# Antibody Fv design against Selenoprotein M

Target, Selenoprotein M from Neoptera (possibly a single domain): MAFKNVIFITLLCTYVAAFTNEDIVSARIESCRGCSLNRLPEVKKFIVEDVPAYDRVEVKYISGAPPELILLGTADNELERLPLSQLNREQCNELLQSKGFPKKNKKSEF

Starting Fv: VH: EVKLHQSGAELVNPGASVKISCKAPGYIFTSREMEWVKQRPGHGLEWIGEIYPSSGSTNYNEKFKDKATFTADTSSNTAYMQLSSLTSDDSAVYYCAKNEYLYWGQGTTVTVSS VL: DIELTQSPSSMYASLGERVTITCKASQDIDDLLNWFQQKPGKSPKTLIYHADIPKDGVPSRFSGSGSGQDYSLIISSLEFEDMGIYYCLQMDESPFTFGGGTKLELK

The two are predicted to dock like this:
Amino acid sequence: MAFKNVIFITLLCTYVAAFTNEDIVSARIESCRGCSLNRLPEVKKFIVEDVPAYDRVEVKYISGAPPELILLGTADNELERLPLSQLNREQCNELLQSKGFPKKNKKSEF
Amino acid sequence: EVKLHQSGAELVNPGASVKISCKAPGYIFTSREMEWVKQRPGHGLEWIGEIYPSSGSTNYNEKFKDKATFTADTSSNTAYMQLSSLTSDDSAVYYCAKNEYLYWGQGTTVTVSS
Amino acid sequence: DIELTQSPSSMYASLGERVTITCKASQDIDDLLNWFQQKPGKSPKTLIYHADIPKDGVPSRFSGSGSGQDYSLIISSLEFEDMGIYYCLQMDESPFTFGGGTKLELK
Repeated sequence: MAFKNVIFITLLCTYVAAFTNEDIVSARIESCRGCSLNRLPEVKKFIVEDVPAYDRVEVKYISGAPPELILLGTADNELERLPLSQLNREQCNELLQSKGFPKKNKKSEF
Repeated sequence: EVKLHQSGAELVNPGASVKISCKAPGYIFTSREMEWVKQRPGHGLEWIGEIYPSSGSTNYNEKFKDKATFTADTSSNTAYMQLSSLTSDDSAVYYCAKNEYLYWGQGTTVTVSS
Repeated sequence: DIELTQSPSSMYASLGERVTITCKASQDIDDLLNWFQQKPGKSPKTLIYHADIPKDGVPSRFSGSGSGQDYSLIISSLEFEDMGIYYCLQMDESPFTFGGGTKLELK
């Protein structure tokens, strides 16, 4: 009985992860504006200073939210939600680029 | 240079409604929040609220929640603020601002006639 | 609501003078403070965001400092074009609130 439940959960998790980078149309970064983000200076620098150099990436500030990268499909549907709290600035950039978002030559729109 | 373009000045009667528009370049319209600000002599600057144009999510200052309504149209890269039940206290210059206030509109003067 | 107290409310300063304008918050605002300049008849213009990050294109004579409840805008050497009213804004807690402003005039 417990074995069948474990298999079912494992298969469900596998289906949730089944997409390719070609399915990803856009991304959103959700985070609080200060609070826990101020305790993550590398992630804060990524969100404030690096993200503007990416097309198709929105930043949405949500009170109390931890920093997360949300990958979005063609119907604006959530494909995956990836925590950023354990990453440094370089790893955040590498993660976003690995999902098909090239970093532009910065023109300082901010 | 990024510019936000607001609709023109309004002269309106008490009790009426007005709808102010704010247009941004498409590459910045959906990337971050749009803020709305009121400025009157003797009252300084007041935050009205914000909208995230992609989702339509809004946050209102409690003082303005029954006065202002925000909408956004991503097909035209234009945000709107409707002010309802206008009184003389609503006579002010209204600004939109984008991306943590890095970009400002030119302001829209609303004058409520007596 | 978080109250921002700017000091001074107005001041006179000479060309080339170092000018400091302060903004004190009623509570810790986690460096979520912006500085704006407004000239008569114009919309505000952002100088500094997140307490100490200058907006691109802002002259290097403008800088921001501070943390917690106490923040400053510094003009290292005043120029004629710097006359106007300066405002601070906190974006830590809703409703976002502005300081009362500091009018800077040439002596």

The prefixes H: and L: mark the antibody's heavy and light chains, and unprefixed residues belong to the target. Numbering runs sequentially along each chain rather than following an antibody scheme.

In the starting model, the heavy chain lies along a target strand at Val59, Lys60 and Tyr61. The loop residue Arg33 forms salt bridges with H:Glu33, H:Glu50 and H:Glu100, while the light chain meets Gly34 and the helical residues Asn38, Lys44 and Val48.

All structures and binding outcomes here are computational predictions, not experimental measurements. Each mutant is built on and compared with the current lead, initially the starting Fv.

## H:Ser31 to Lys and H:Tyr103 to Glu

The modelled interface improves, and this mutant becomes the current lead. In CDR-H1, H:Lys31 keeps serine's backbone hydrogen bond with Val59, adding a salt bridge to Asp55 and hydrogen bonds to the backbone of Pro52 and Tyr54. In CDR-H3, H:Glu103 loses tyrosine's bond to the Glu109 backbone. H:Glu35 also pairs with Arg33. Lysine's reach and charge plausibly help, but neither swap is tested alone.

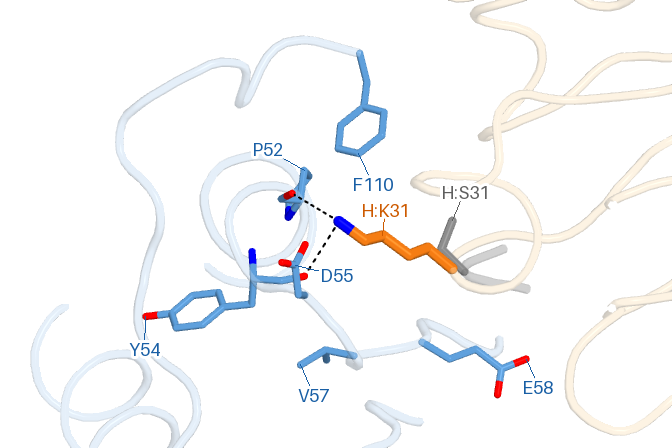
H:Ser31 to Lys near Pro52, Tyr54 and Asp55, with the old side chain gray, the new one orange and target residues blue. The close-ups each come from a single predicted structure, whose polar contacts are dashed; a bond that most other predictions lack is treated as absent in the text.

## H:Thr30 to Ala and L:Leu32 to Phe

These swaps are strongly disfavored by the calculation, which finds no reliable pose. H:Thr30 in CDR-H1 only grazes Glu58, whereas L:Leu32 in CDR-L1 rests on Arg33 and Gly34. A rigid ring may crowd that loop, or threonine may help shape CDR-H1.

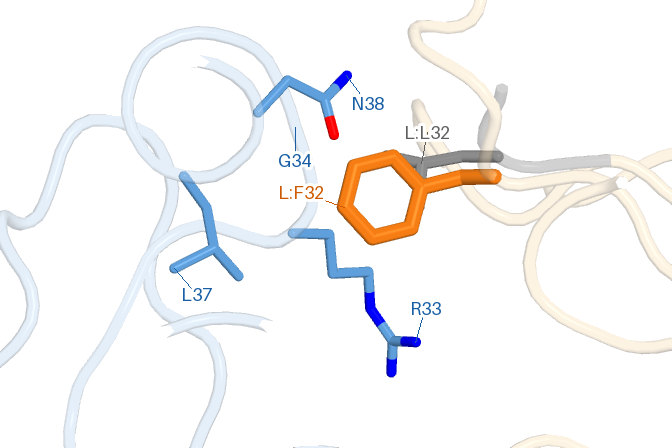
L:Leu32 to Phe beside Arg33, Gly34 and Asn38.

## H:Glu50 to Asp and L:Asp56 to Val

The pair is predicted to impair binding severely, leaving the placement of the Fv uncertain. H:Glu50 in CDR-H2 bridges to Arg33 in the current lead, and the shorter aspartate may not reach. L:Asp56 in CDR-L2 has no stable contact to lose, though its role cannot be excluded.

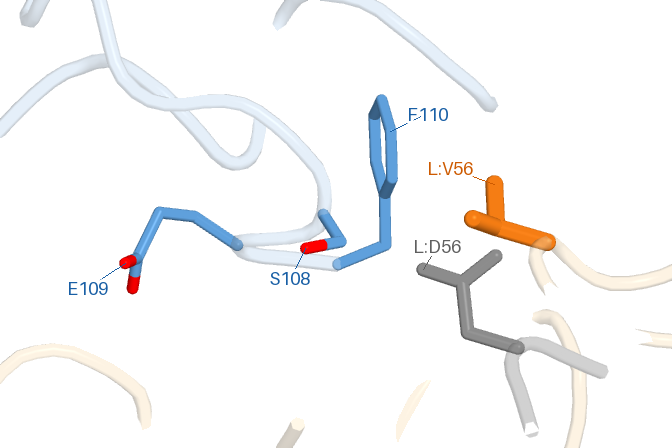
L:Asp56 to Val near Ser108, Glu109 and Phe110.

## H:Tyr52 to Arg

This mutant underperforms badly in silico and yields no trustworthy complex. The CDR-H2 tyrosine lies against Lys60 and hydrogen-bonds to the Tyr61 backbone. Arginine removes the ring and may put positive charge close to Lys60, which appears unsuitable in this lead's pose.

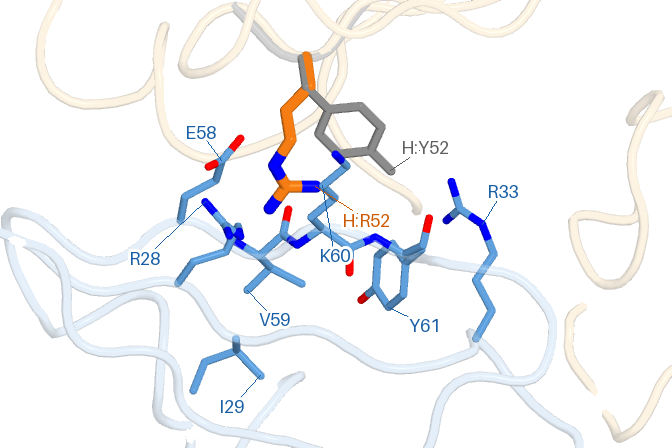
H:Tyr52 to Arg laid onto the earlier design's pose, near Glu58, Val59, Lys60 and Tyr61.

## L:Leu32 to Val and L:Asp56 to Phe

The modelled interface is about as good as before, so the current lead stays. L:Val32 retains Arg33 but loses Gly34, which L:Asp30 picks up. L:Phe56, like aspartate, finds no steady partner. H:Glu100 trades its Arg33 salt bridge for packing on Val48, so gains and losses may cancel.

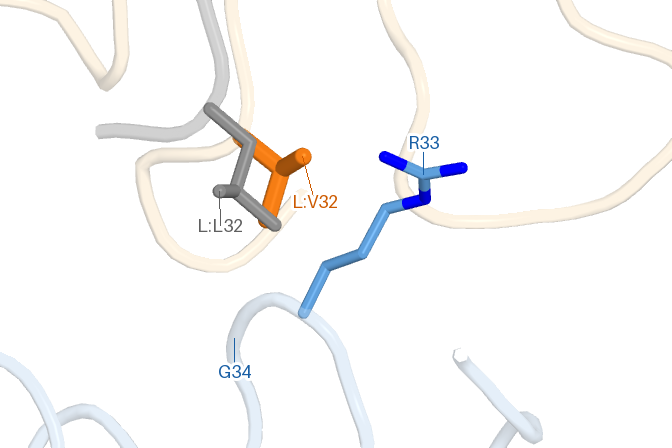
L:Leu32 to Val beside Arg33 and Gly34.

## H:Arg32 to Val and H:Ser57 to Ala

The calculation heavily disfavors this combination and cannot settle on a pose. H:Arg32 in CDR-H1 packs against Val59, while H:Ser57 in CDR-H2 just brushes Lys60. Short, branched valine may cover the strand poorly, but the lost serine hydroxyl could also matter.

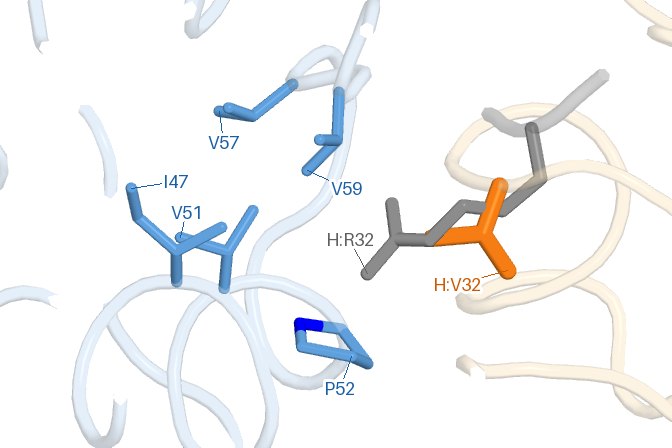
H:Arg32 to Val near Val51, Val57 and Val59.

## H:Glu100 to Tyr and L:Met91 to Tyr

Predicted binding deteriorates sharply, with no dependable pose. H:Glu100 in CDR-H3 pairs with Arg33 and rests on Tyr61, and L:Met91 in CDR-L3 lightly touches Arg33. The swaps remove a complementary charge and probably crowd that arginine with rings.

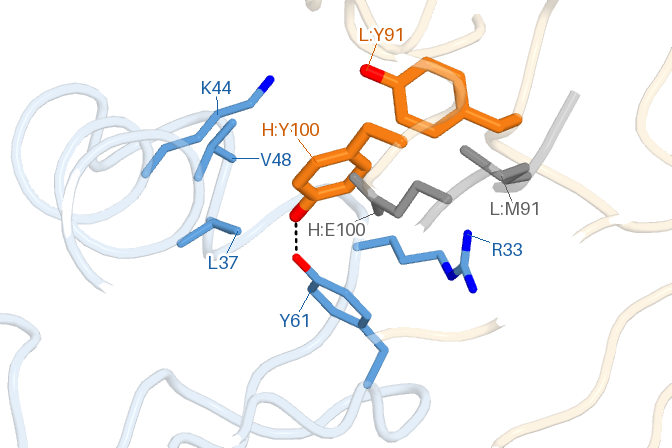
H:Glu100 to Tyr and L:Met91 to Tyr near Arg33, Val48 and Tyr61.

## L:Asp31 to Leu

Predicted binding is essentially unchanged, and the swap is not kept. This CDR-L1 aspartate skims Asn38, and leucine only skims Asn38 and Lys44, apparently burying little surface. A new hydrogen bond from H:Ser54 to Glu58 brings no clear benefit.

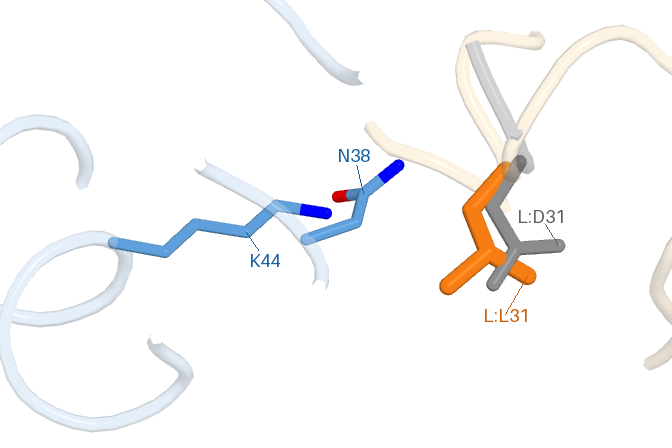
L:Asp31 to Leu beside Asn38 and Lys44.

## H:Lys31 to Ser and H:Tyr52 to Arg

Together these swaps outperform the current lead in silico and are carried forward. The pose shifts. H:Arg52 gives up tyrosine's contacts with Lys60 and Tyr61 for a salt bridge to Glu58 and a hydrogen bond to the Val59 backbone. H:Ser31 keeps only the backbone bond with Val59, while H:Tyr27 settles onto Pro52, Ala53 and Asp55. H:Glu33, H:Glu35 and H:Glu50 all release Arg33.

The same arginine fares poorly alongside H:Lys31, so its value depends on H:31. Lysine's contacts may hold the Fv where arginine cannot pair with Glu58.

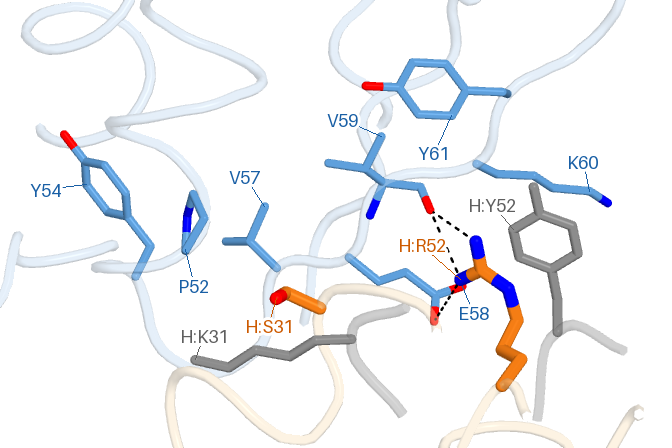
H:Lys31 to Ser and H:Tyr52 to Arg near Pro52, Glu58, Val59 and Lys60.

## H:Ser31 to Val and L:Asp31 to Ser

The calculation shows no real preference, and the current lead stands. H:Val31 preserves the Val59 backbone bond and adds packing on Val51, Pro52 and Glu58. L:Ser31 makes less contact with Asn38 than aspartate does. The effects may offset each other, or both may be small.

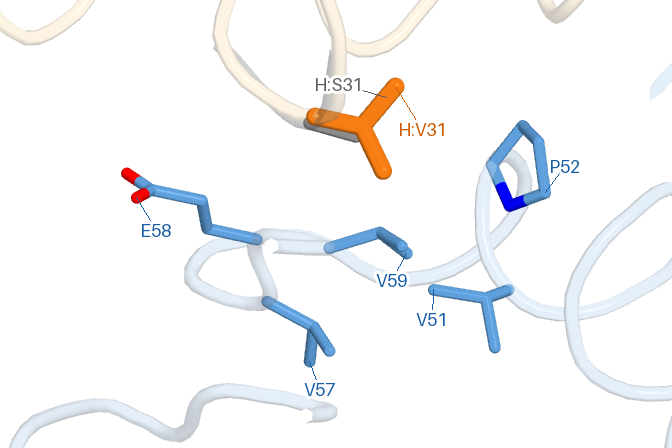
H:Ser31 to Val among Val51, Pro52, Glu58 and Val59.

## H:Ile28 to Asn and H:Glu103 to Tyr

This pair is predicted to improve binding and becomes the current lead. In CDR-H1, isoleucine scarcely reaches Pro52, whereas the asparagine hydrogen-bonds to its backbone. H:Tyr103 replaces a glutamate without steady contacts and packs on Pro52, as H:Tyr27 lets go of it. Proline offers both a carbonyl for an amide and a nonpolar ring for an aromatic partner, so either swap could contribute.

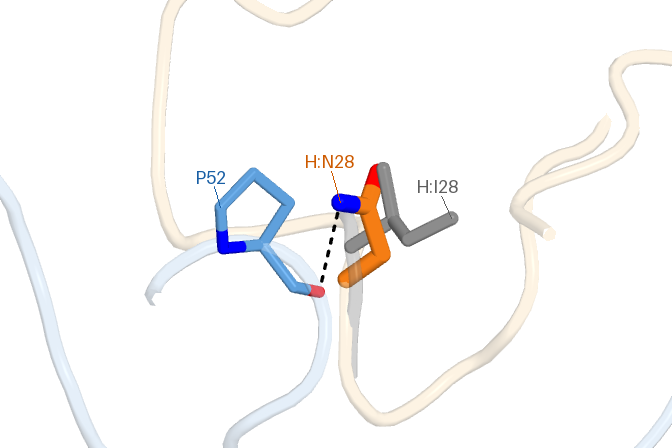
H:Ile28 to Asn beside Pro52.

## H:Arg32 to Gln

The modelled interface improves with this single swap, which is retained. Arginine packs on Val59 and Tyr61, while glutamine keeps only Val59, and H:Glu100 gains packing on Val48. A neutral, unbranched side chain may cover this largely nonpolar patch without the cost of burying a charge.

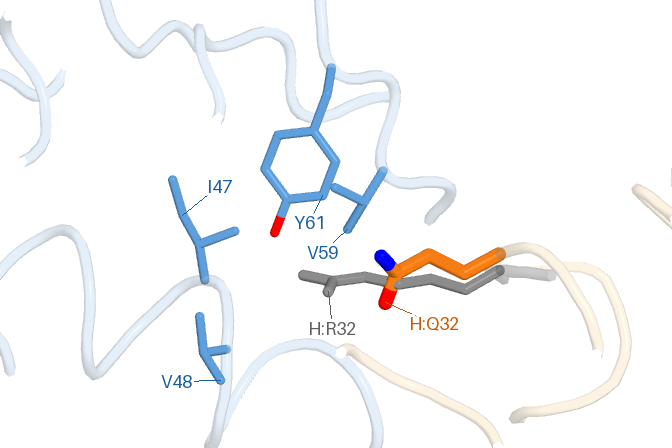
H:Arg32 to Gln near Val48, Val59 and Tyr61.

## H:Ser31 to Phe and L:Leu32 to Thr

The mutant underperforms in silico and is dropped. H:Phe31 lies on Arg56, Val57 and Glu58 but loses the Val59 backbone bond. The contacts of H:Gln32 with Val59, H:Ser54 with Glu58 and H:Glu100 with Val48 also go, suggesting that the ring pries the heavy chain off the strand. L:Thr32 keeps Arg33 but not Gly34, and L:Met91 gains a backbone bond to Arg33.

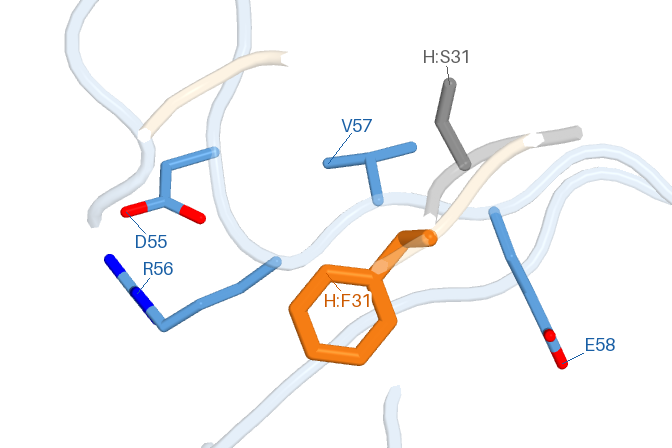
H:Ser31 to Phe beside Arg56, Val57 and Glu58.

## H:Asn28 to Arg and H:Arg52 to Val

A large deterioration in the modelled interface follows these swaps. H:Arg28 touches Pro52 without asparagine's hydrogen bond, and H:Val52, short and uncharged, loses both Glu58 and Val59. H:Ser31 and H:Ser54 lose their bonds to the strand too. A restored salt bridge from H:Glu33 to Arg33 apparently cannot compensate.

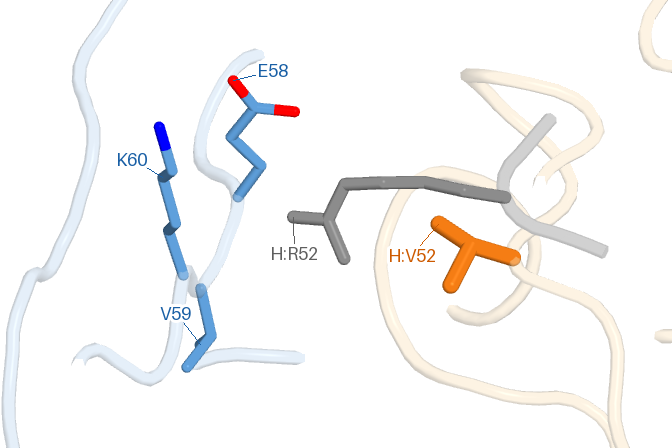
H:Arg52 to Val near Glu58, Val59 and Lys60.

## H:Thr30 to Ala and H:Gln32 to Glu

This combination is predicted to impair binding greatly. H:Ala30 loses threonine's faint contact with Glu58. H:Glu32 still packs on Val59, but H:Asn28 and H:Ser31 lose their hydrogen bonds to the target backbone, and H:Glu100 leaves Val48. Burying a carboxylate may be costly. However, both mutants carrying H:Ala30 fare badly, so that swap is also suspect.

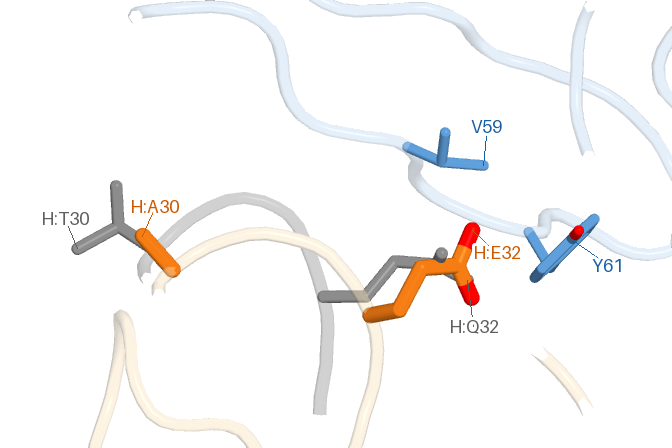
H:Gln32 to Glu and H:Thr30 to Ala, with Val59 and Tyr61.

## H:Asn99 to Ser and L:Leu32 to Asp

The calculation strongly disfavors this mutant. In CDR-H3, H:Ser99 exchanges asparagine's packing on Pro52 for a bond to the Val48 backbone. L:Asp32 stays on Arg33 and hydrogen-bonds to the Gly34 backbone. Although H:Glu100 gains a salt bridge to Lys44, H:Asn28 and H:Tyr103 release Pro52, and L:Asp30 loses its backbone bond to Asn38. The new polar contacts seem a poor trade for the hold on Pro52.

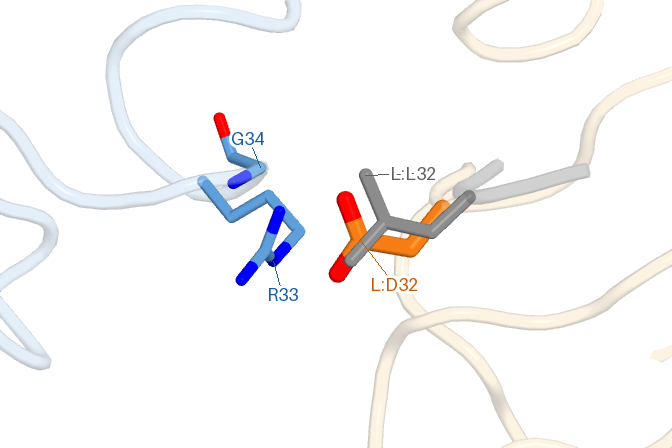
L:Leu32 to Asp beside Arg33 and Gly34.

## H:Asn99 to Thr and L:Met91 to Ser

Here the modelled interface deteriorates, and neither swap is kept. H:Thr99 packs on Val48 as well as Pro52, while L:Ser91, like methionine, hardly touches Arg33. H:Asn28 loses its hydrogen bond, H:Tyr27 leaves Asp55 and H:Glu100 leaves Val48. Threonine's branch may displace its neighbors.

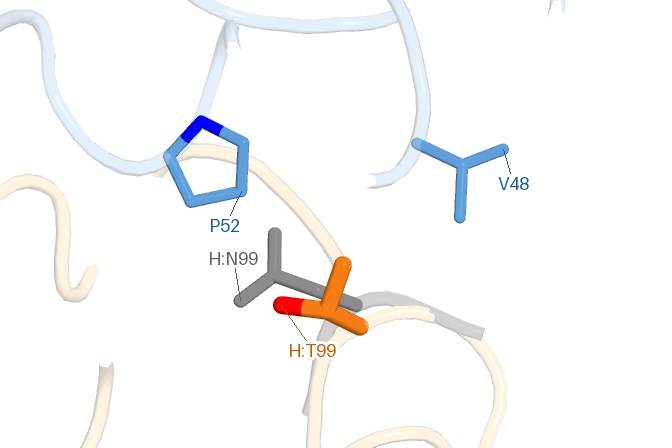
H:Asn99 to Thr beside Val48 and Pro52.

## L:Asp31 to Asn

The mutant is level with the current lead in silico and does not replace it. Either side chain only brushes Asn38. L:His50 gains a hydrogen bond to Asn38 and L:Ile53 meets Pro41, while L:Asp30 loses its backbone bond to Asn38 and H:Glu100 its bond to Tyr61. The charge here seems to matter little.

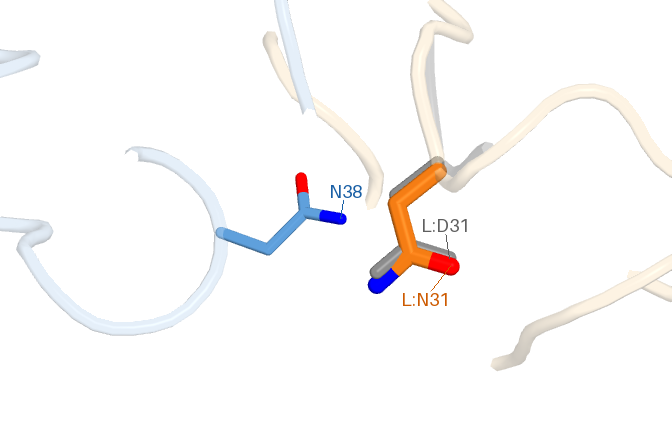
L:Asp31 to Asn beside Asn38.

## The best design

The best design is the lead produced by H:Arg32 to Gln: VH: EVKLHQSGAELVNPGASVKISCKAPGYNFTSQEMEWVKQRPGHGLEWIGEIRPSSGSTNYNEKFKDKATFTADTSSNTAYMQLSSLTSDDSAVYYCAKNEYLYWGQGTTVTVSS VL: DIELTQSPSSMYASLGERVTITCKASQDIDDLLNWFQQKPGKSPKTLIYHADIPKDGVPSRFSGSGSGQDYSLIISSLEFEDMGIYYCLQMDESPFTFGGGTKLELK

It differs from the start by H:Ile28 to Asn, H:Arg32 to Gln and H:Tyr52 to Arg. Its predicted binding is far better, and its interface is modelled with confidence.

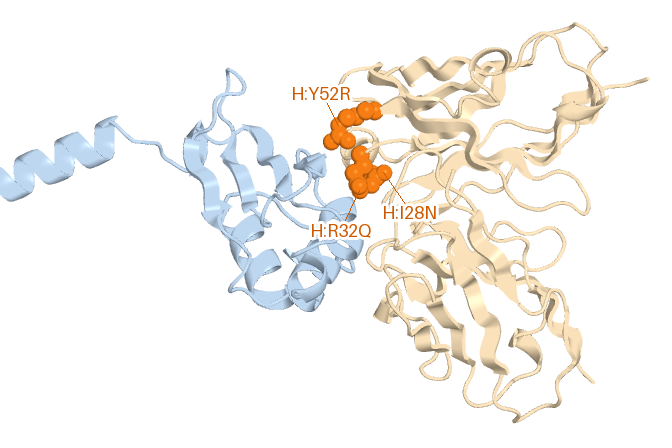
The whole final complex, with the target pale blue, the binder pale orange and side chains that differ from the start as orange spheres.

## What this target wants from a binder

The predictions favor a close fit to the Glu58–Tyr61 strand. That means a small residue at H:31 preserving the Val59 backbone bond, neutral glutamine at H:32, and arginine at H:52 pairing with Glu58. At Pro52, they favor a hydrogen-bonding amide at H:28, with H:Asn99 and H:Tyr103 supplying packing.

Around Arg33, the favored design keeps acidic H:Glu100 and aliphatic L:Leu32. L:Asp30 bonds to Cys35 and Asn38, while L:Tyr49, L:His50 and L:Ile53 cover the helix around Lys44. L:31 tolerates varied side chains.

The calculations argue against combining H:Lys31 with H:Arg52. With less certainty, because the swaps come in pairs, they disfavor alanine at H:30, a bulky ring at H:31, valine or glutamate at H:32, smaller or branched residues at H:99, and added rings around Arg33. Extra contacts elsewhere do not rescue mutants that loosen the modelled hold on Val59 or Pro52.